# Substitutions in a nanobody directed at bacterial ribosomal protein bS20

The target is the small ribosomal subunit protein bS20 from Bacteria, and the binder is a nanobody. Residues are numbered sequentially along each chain as shown.

Target sequence: MANHKSAAKRNRQSEVRRARNMHVRSTMRTLVKQVREAVTAENKELAQAAFEKAVPYISKTATKGIIHKATASRKISRLTKLINTLN

Starting nanobody sequence: QVQLVESGGGLVQAGGSLRLSCAASGFTVSKYSLYWYRQAPGKEREWVAAILSGGGSTEYADSVKGRFTISRDNAKNTVYLQMNSLKPEDTAVYYCYVLLKRGYWGQGTQVTVSA

Structure prediction before any mutation:
Amino acid sequence: MANHKSAAKRNRQSEVRRARNMHVRSTMRTLVKQVREAVTAENKELAQAAFEKAVPYISKTATKGIIHKATASRKISRLTKLINTLN
Amino acid sequence: QVQLVESGGGLVQAGGSLRLSCAASGFTVSKYSLYWYRQAPGKEREWVAAILSGGGSTEYADSVKGRFTISRDNAKNTVYLQMNSLKPEDTAVYYCYVLLKRGYWGQGTQVTVSA
């Protein structure tokens, strides 16, 4: 059985990592939502700005292992499809 | 008028390399983010790489990371995709894309990677 201090340290580090991951996922979801809201509002300039922020954030989220690798490319491709409806 | 023209595609053996070009007109490539996408037969078009406006930081889909490099030459108003260690799975039509007030695609260039 792991000693009490070692188990507590591992638990604390795991909780910090999980909180960071939740924050990154929440931020990614907010950036994606901003693209969708700009498209719904038919605001091309805002949609462009939101898309430019969302793409690198989604890519980096996958690089950090917070979302599955295939998920980032699919999410970016779907956002591209969405933004092109403004054309 | 905005135009993107891809070139450099072709037939190559697995493990080989190709360099794609996306010649842009009607806007300055350094001012906007540019993107490469690809579409394999029967599949949806998927994002591959991005070079961002301003400082030109780059992002890659995990399937190509470490093998592909996006870059630009501002003097030629052209964006490149250097593709190394090519695999049969990379076989697709490759498209350049820019989002200004609307999205613009090039005509695409075919890349075929044989086993």
């Amino acid at each position: 059985m792991a000693n009490h201090k070692s188990a507590a340290k591992r638990n604390r580090q795991s909780e910090v990592r999980r909180a960071r991951n939740m924050h990154v996922r929440s931020t990614m979801r907010t950036l994606v939502k901003q693209v969708r809201e700009a498209v719904t509002a038919e605001n091309k300039e805002l949609a462009q700005a939101a898309f430019e922020k969302a793409v690198p954030y989604i890519s980096k989220t996958a690089t950090k292992g917070i979302i599955h690798k295939a998920t980032a490319s699919r999410k970016i491709s779907r956002l591209t499809k969405l933004i092109n409806t403004l054309n | 008028q905005v135009q993107l023209v891809e070139s450099g595609g072709g037939l190559v053996q697995a493990g080989g390399s190709l360099r794609l070009s996306c010649a842009a007109s009607g806007f300055t490539v350094s001012k906007y983010s540019l993107y490469w996408y690809r579409q394999a037969p029967g599949k949806e078009r998927e994002w591959v790489a991005a070079i961002l406006s301003g400082g030109g930081s780059t992002e890659y889909a995990d399937s190509v990371k470490g093998r592909f490099t996006i870059s630009r030459d501002n003097a030629k108003n052209t964006v490149y995709l250097q593709m190394n260690s090519l695999k049969p799975e990379d076989t697709a039509v490759y498209y350049c894309y820019v989002l200004l007030k609307r999205g613009y695609w090039g005509q695409g260039t075919q890349v075929t990677v044989s086993a």

Every structure and every outcome below is computed, not measured: a model judges how favorable each interface looks, and no binding has been tested.

## Trial 1: R102->A with G103->S

Applied to this binder, R102->A with G103->S is predicted to be detrimental to binding the target, by a plain margin. The starting design remains the current lead. Both positions lie in CDR3. In the lead, R102 packs against the target's N87, while the backbone of G103 hydrogen-bonds to that same residue. A102 hardly reaches N87. S103 keeps the backbone bond and adds a hydrogen bond to the target's N84, but the binder's Y97 loses both its packing and its hydrogen bond there. A likely reason is that the new serine contact does not make up for the lost arginine and tyrosine contacts, though the pair cannot be separated.

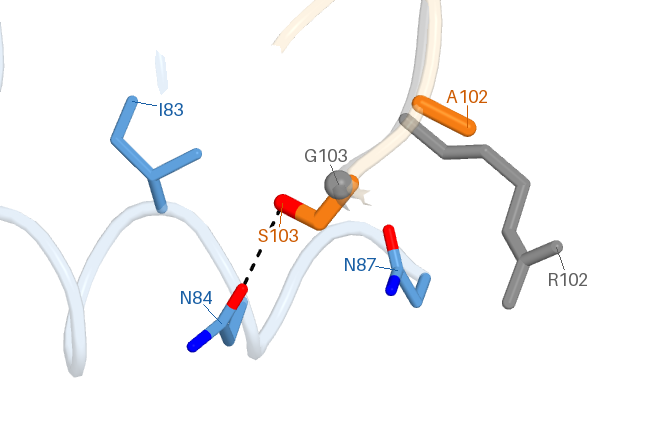
Close-up of R102->A and G103->S with target residues I83, N84 and N87; the old side chains are gray, the new ones orange and the target's residues blue. Dashes in these pictures mark polar contacts in a single prediction; only those that persist from model to model count as bonds in the text.

## Trial 2: E59->I with L99->I

Mutation: E59->I with L99->I. Predicted binding call: weakened relative to the current lead, and by a large margin, so neither substitution is kept. E59, in CDR2, packs on the target's P56, S59 and K60, hydrogen-bonds to S59 and forms a salt bridge with K60. L99, in CDR3, packs on Q48, F51 and I83 and makes a backbone hydrogen bond to Q48. With both isoleucines in place, the model finds no placement it trusts, so no new contacts can be read. Isoleucine has no charge with which to answer K60, which probably contributes, but the share owed to L99->I is unknown.

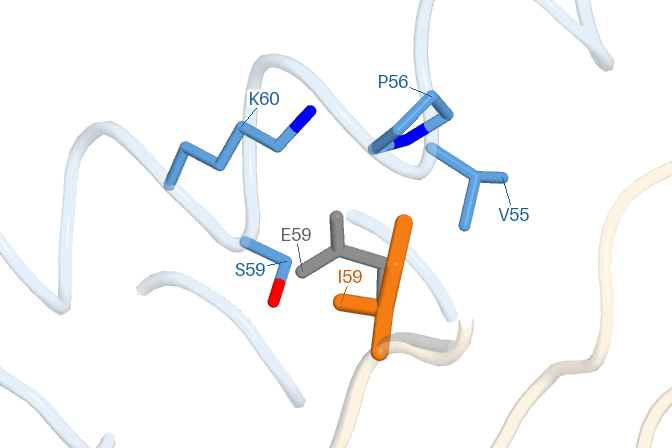
Close-up of E59->I, laid onto the earlier design's pose, with target residues V55, P56, S59 and K60.

## Trial 3: Y35->F with R102->M

Let's talk about Y35->F with R102->M. Together they are predicted to hurt binding to the target, and badly; the current lead stands. Y35 is in CDR1 and packs on the target's F51 and V55, while R102 packs on N87 from CDR3. Phenylalanine keeps the aromatic ring and drops the hydroxyl; methionine keeps some length and drops the charge. Both changes look modest, yet the model no longer places the binder with any certainty. The lead's contacts do not explain so large a fall, and nothing here shows which substitution matters more.

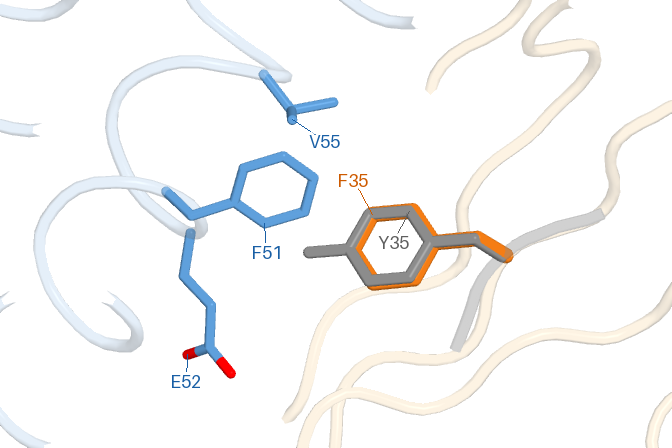
Close-up of Y35->F with target residues F51, E52 and V55.

## Trial 4: L52->Y with Y97->F

The model suggests that L52->Y with Y97->F leaves affinity for the target much lower than before, and the pair is dropped. L52, in CDR2, packs on the target's P56. Y97, in CDR3, packs on T80 and N84 and hydrogen-bonds to N84. The double variant has no reliable predicted pose. Phenylalanine cannot make a side-chain hydrogen bond to N84, which is a plausible part of the loss. The larger ring at position 52 may also matter, and the two effects remain tangled.

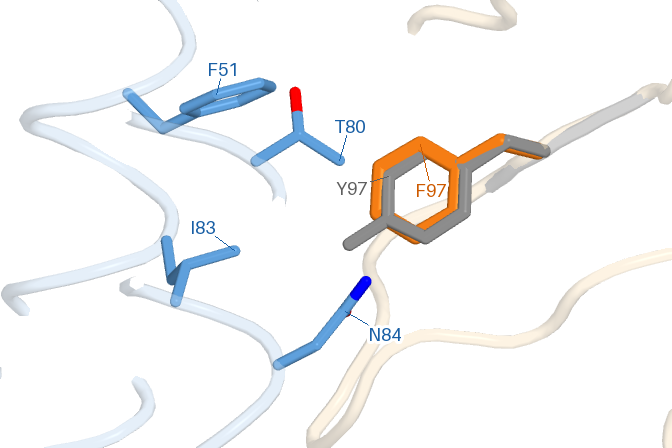
Close-up of Y97->F, laid onto the earlier design's pose, with target residues F51, T80, I83 and N84.

## Trial 5: E59->N with G103->S

Within the binder, the E59->N and G103->S change is predicted to decrease affinity for the target strongly. The current lead is still the starting design. This time the interface can be read. N59 still packs on the target's P56 and S59 and still hydrogen-bonds to S59, but the salt bridge and packing with K60 are gone. S103 gains a hydrogen bond to N84 and keeps its backbone bond to N87, while Y97 loses its contacts with N84 and R102 its packing on N87. The missing charge opposite K60 is a reasonable suspect, alongside the disturbance in CDR3.

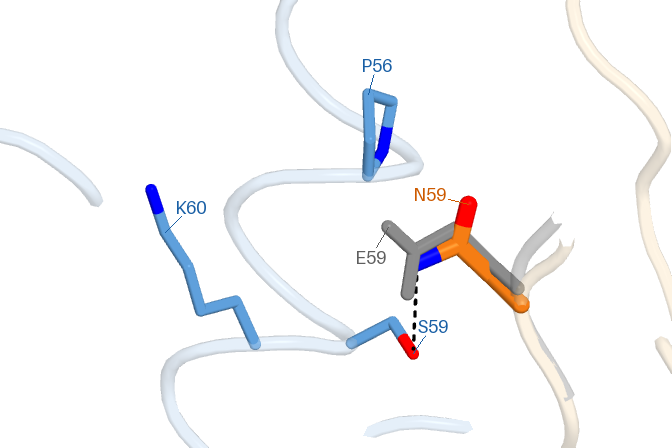
Close-up of E59->N with target residues P56, S59 and K60.

## Trial 6: L52->M with K101->G

Under L52->M with K101->G, predicted affinity for the target goes up by a plain margin, and the double variant becomes the current lead. In CDR2, L52 packs only on the target's P56, whereas M52 packs on both P56 and E52. In CDR3, K101 sits lightly beside K44 and E45, whereas the backbone of G101 hydrogen-bonds to Q48. The added contacts fit the gain, perhaps because methionine is longer and glycine more flexible than the residues they replace. The trial does not divide the credit between them.

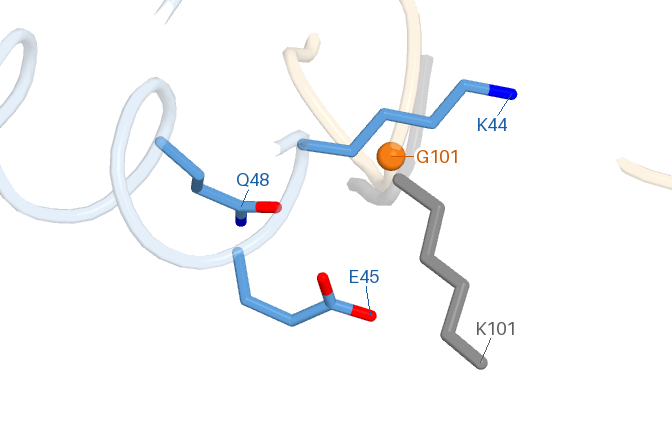
Close-up of K101->G with target residues K44, E45 and Q48.

## Trial 7: L99->Y with G101->P

Applied to this binder, L99->Y with G101->P is predicted to be severely detrimental to binding the target, so M52 and G101 stay in an unchanged lead. L99 packs on the target's Q48, F51 and I83, and the backbones of L99 and G101 both hydrogen-bond to Q48. The variant yields no pose worth interpreting. Tyrosine is bulkier than leucine and proline is far more rigid than glycine, so a poor fit along this stretch of CDR3 is likely, with the blame unassigned.

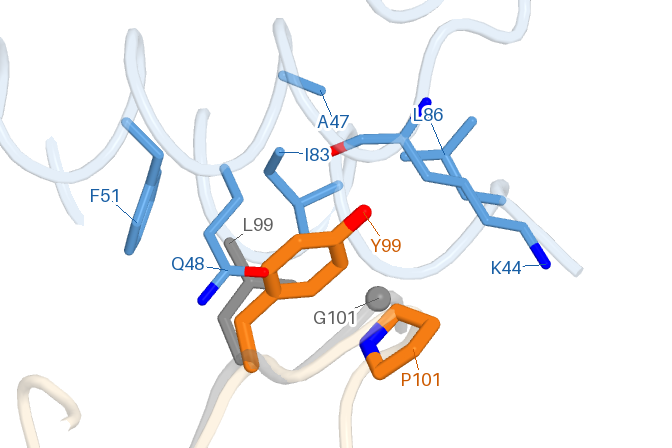
Close-up of L99->Y and G101->P, laid onto the earlier design's pose, with target residues K44, A47, Q48, F51, I83 and L86.

## Trial 8: Y35->H with Y97->S

Mutation: Y35->H with Y97->S. Predicted binding call: far weaker than the current lead, which is retained. Y35 packs on the target's F51 and V55; Y97 packs on T80 and N84 and hydrogen-bonds to N84. Once both tyrosines are replaced, the predicted placement becomes untrustworthy. Serine is much smaller than tyrosine, so lost packing at position 97 is a sensible inference, but histidine at position 35 changes at the same time and its effect is hidden.

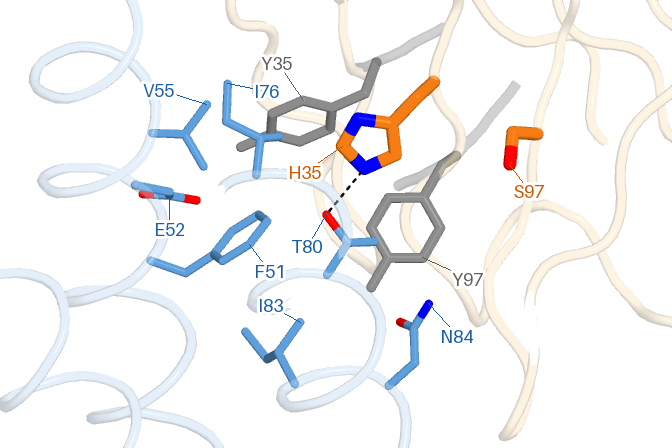
Close-up of Y35->H and Y97->S with target residues F51, E52, V55, I76, T80, I83 and N84.

## Trial 9: L99->M

Let's talk about L99->M. On its own, it is predicted to hurt binding to the target by a large margin, and L99 stays in the lead. The pose is readable and the difference is narrow. M99 keeps the backbone hydrogen bond to the target's Q48 and the packing on Q48 and I83, but it no longer packs on F51. Leucine's branched shape probably suits this greasy spot better than methionine's straight chain. Because the substitution stands alone, the loss belongs to position 99.

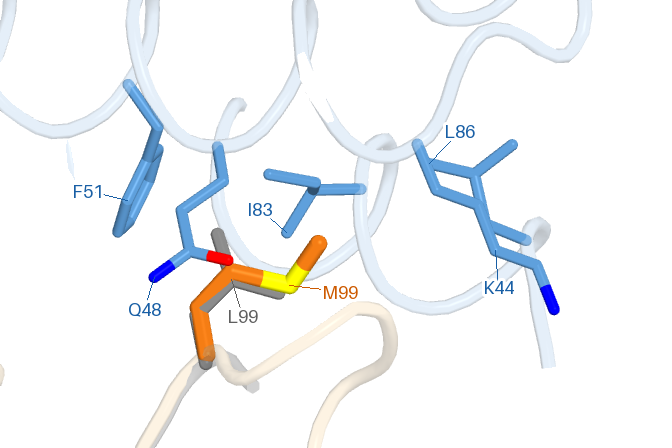
Close-up of L99->M with target residues K44, Q48, F51, I83 and L86.

## Trial 10: L100->A

The model suggests that L100->A leaves affinity for the target lower than before, by a plain margin, and it is not carried forward. L100 is in CDR3 and only grazes the target's Q48; A100 does the same. The visible change is elsewhere: the framework residue E44 loses its salt bridge with the target's K81. That lost charge pairing may account for the decline, although the contacts do not show how a smaller side chain at position 100 causes it.

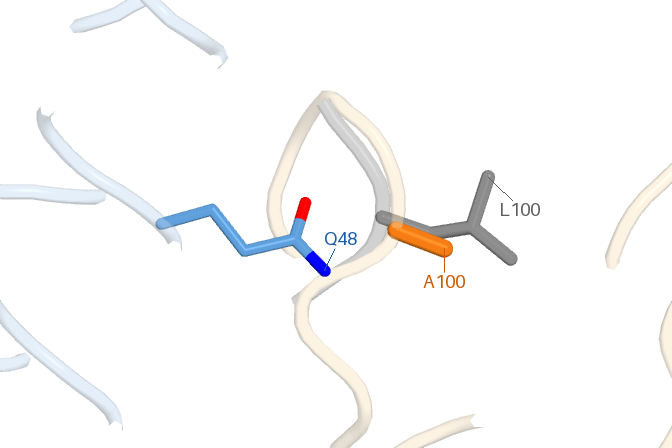
Close-up of L100->A with target residue Q48.

## Trial 11: Y35->Q

Within the binder, the Y35->Q change is predicted not to alter affinity for the target appreciably. Without a gain, the current lead keeps Y35. The tyrosine packs on the target's F51 and V55, while Q35 makes only light contact with F51, V55 and I76. Y97 now packs on F51, which may offset part of the loss. Yet S33 and M52 both stop packing on E52, and R102 stops packing on N87, so the contacts alone would suggest a worse result than the one predicted.

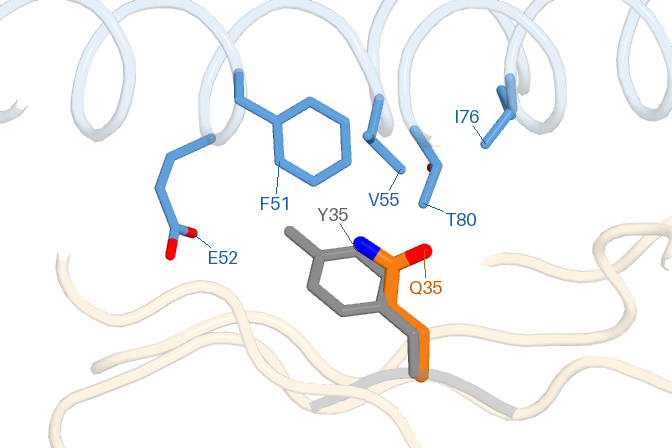
Close-up of Y35->Q with target residues F51, E52, V55, I76 and T80.

## Trial 12: S33->D

Under S33->D, predicted affinity for the target goes down sharply, and the serine is retained. S33 lies in CDR1 and packs on the target's E52. Aspartate brings a negative charge to a position facing a negative residue, so repulsion is the likely problem. The model gives no dependable pose for the variant, which leaves that explanation unconfirmed.

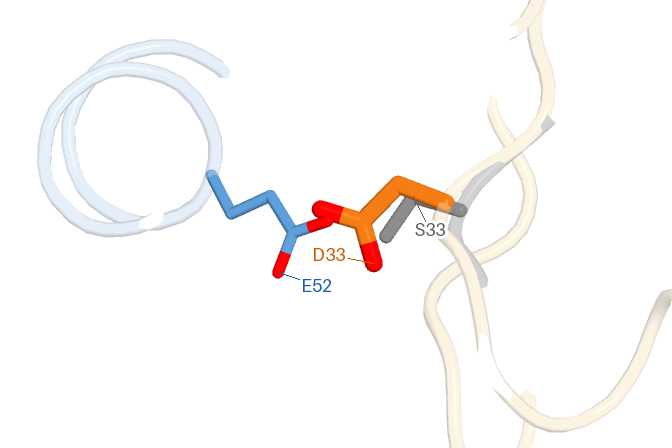
Close-up of S33->D, laid onto the earlier design's pose, with target residue E52.

## Trial 13: S53->Y with E59->N

Applied to this binder, S53->Y with E59->N is predicted to be strongly detrimental to binding the target. The current lead is untouched. Both residues belong to CDR2. S53 just brushes the target's E52, while E59 packs on P56, S59 and K60, hydrogen-bonds to S59 and pairs its charge with K60. No credible pose emerges for the variant. Asparagine is neutral and cannot restore the salt bridge, which probably costs something here, but the bulky tyrosine at position 53 could be equally at fault.

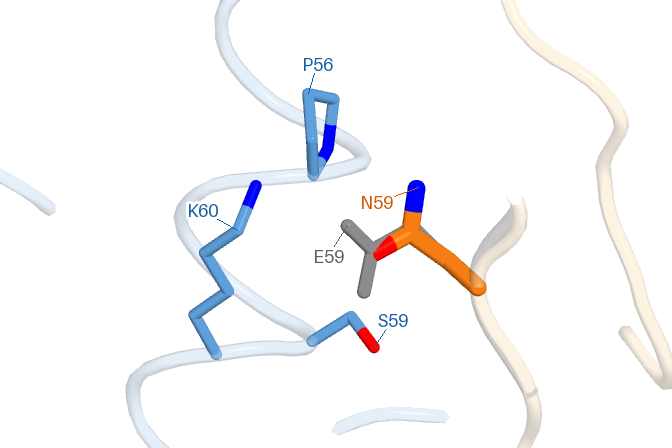
Close-up of E59->N, laid onto the earlier design's pose, with target residues P56, S59 and K60.

## Trial 14: Y97->F with L99->S

Mutation: Y97->F with L99->S. Predicted binding call: greatly weakened relative to the current lead, so both original residues remain. Here the binder moves to a different pose. Y97 had packed on the target's T80 and N84 and hydrogen-bonded to N84; F97 packs on A41 instead. L99 had packed on Q48, F51 and I83; S99 packs on E37 and T40. Small, polar serine is a poor substitute for leucine against F51 and I83, which may help release the original arrangement, though both substitutions could contribute.

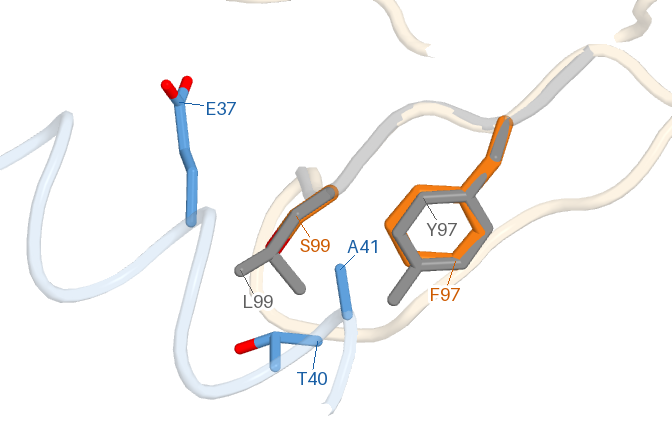
Close-up of Y97->F and L99->S, with the old binder laid onto the new pose and target residues E37, T40 and A41.

## Trial 15: G103->R

Let's talk about G103->R. It is predicted to hurt binding to the target severely, and glycine stays at position 103. In the current lead, G103 sits in CDR3 with only a slight touch on the target's N84. Arginine puts a long, charged side chain where there was none, and the model cannot settle on a pose. Crowding is the simplest inference, and this single substitution ties the loss to position 103.

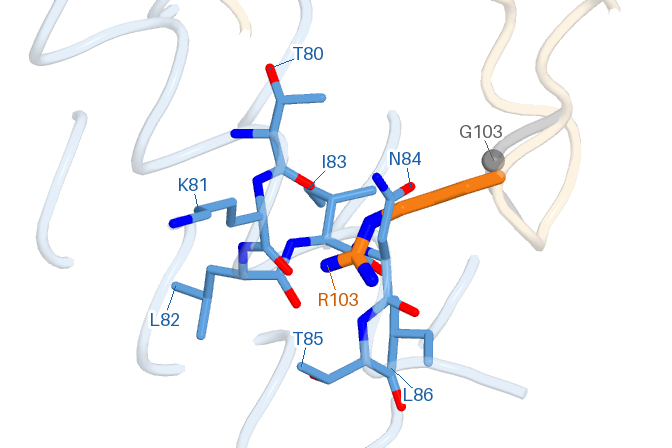
Close-up of G103->R, laid onto the earlier design's pose, with target residues T80, K81, L82, I83, N84, T85 and L86.

## Trial 16: G54->K with L100->V

The model suggests that G54->K with L100->V leaves affinity for the target plainly higher than before. Both substitutions enter the current lead, joining M52 and G101. The contacts do not explain why. Position 54, in CDR2, has no steady contact with the target as either glycine or lysine. Position 100, in CDR3, lightly touches the target's Q48 as either leucine or valine. The gain belongs to the pair, and neither member can claim it.

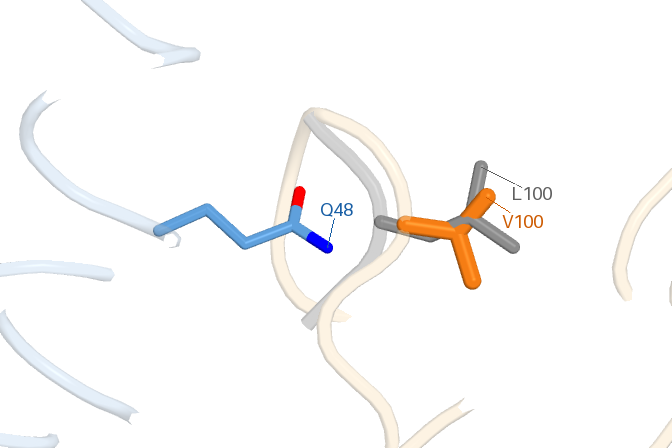
Close-up of L100->V with target residue Q48.

## Trial 17: G101->Y with G103->L

Within the binder, the G101->Y and G103->L change is predicted to decrease affinity for the target by a large margin, and both glycines are kept. The new side chains do find partners: Y101 packs on the target's E45, and L103 packs on I83, N84 and N87 with a backbone hydrogen bond to N87. In exchange, position 101 loses its backbone bond to Q48, Y97 loses its packing and hydrogen bond at N84, and L99 loses its packing on F51. Bulk at the two glycines probably displaces better contacts nearby.

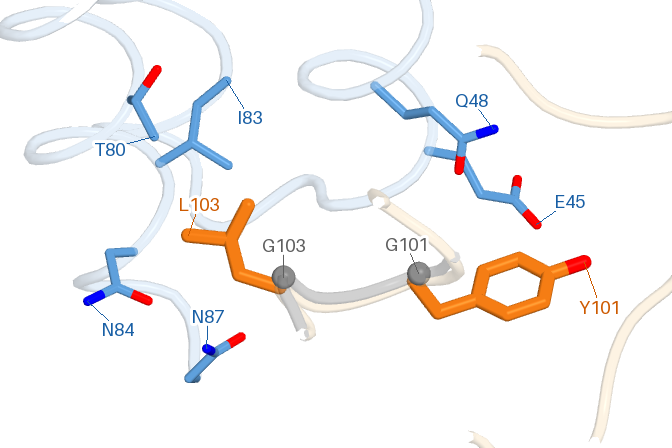
Close-up of G101->Y and G103->L with target residues E45, Q48, T80, I83, N84 and N87.

## Trial 18: Y32->E

Under Y32->E, predicted affinity for the target goes up by a plain margin, and E32 joins the current lead. Y32, in CDR1, only skims the target's Q48, whereas E32 hydrogen-bonds to it. The new glutamate also lies close to the target's E52, a pairing of like charges that should be unfavorable. The polar contact with Q48 plausibly outweighs that cost.

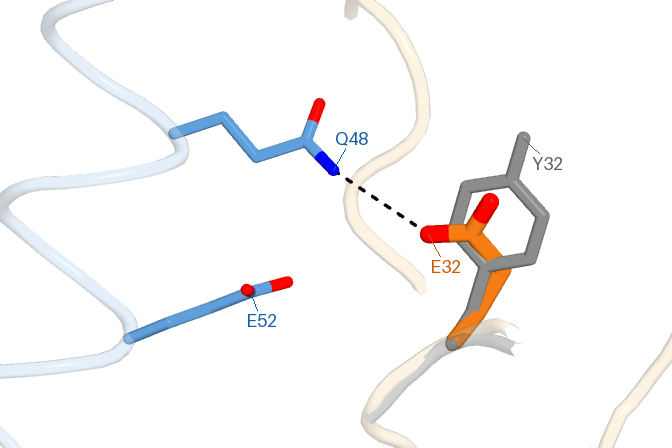
Close-up of Y32->E with target residues Q48 and E52.

## The final design

The best design overall is the lead after trial 18, carrying Y32->E, L52->M, G54->K, L100->V and K101->G. It is predicted to be far better than the starting design, with a confidently modelled interface.

Final nanobody sequence: QVQLVESGGGLVQAGGSLRLSCAASGFTVSKESLYWYRQAPGKEREWVAAIMSKGGSTEYADSVKGRFTISRDNAKNTVYLQMNSLKPEDTAVYYCYVLVGRGYWGQGTQVTVSA

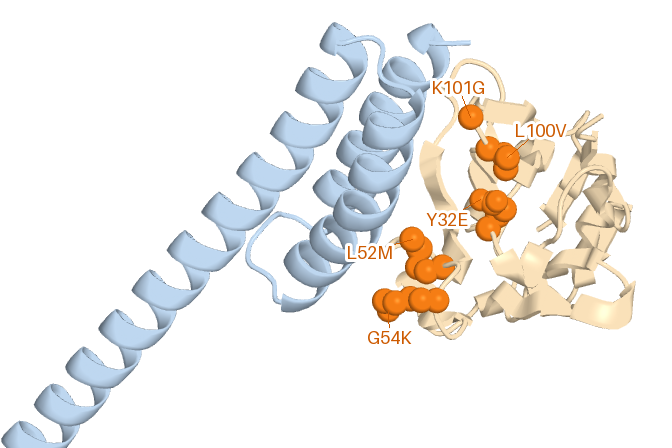
The whole final complex, with the target in pale blue, the binder in pale orange and the side chains that differ from the start as orange spheres.

## What this target wants from a binder

The predictions favor a greasy CDR3 anchor at position 99, where leucine packs on the target's Q48, F51 and I83. Even methionine is costly there, and every other replacement fails in company. Tyrosine at position 97 is worth keeping for T80 and N84; its replacements always arrive with a partner, so its own weight is unproven. Position 59 favors a negative side chain opposite K60, with the same caution.

Glycine suits positions 101 and 103. Arginine alone is harmful at 103, and the bulkier pairs at these sites also do badly. Position 52 accepts methionine, which reaches P56 and E52, while position 32 gains from a glutamate that can bond to Q48. Near E52, however, negative charge needs care: aspartate at position 33 is predicted to be harmful. Position 35 tolerates glutamine, so its aromatic ring seems less essential than its contacts imply. At position 100, alanine is too little, while valine is acceptable alongside K54.

The framework also contributes, through E44 with K81, W47 with S73, I76 and S77, and Y37 with T80, although none of these residues is varied here. Overall, the predictions favor preserving the leucine anchor and the compact glycines, matching charge at K60, and adding polar contacts around Q48.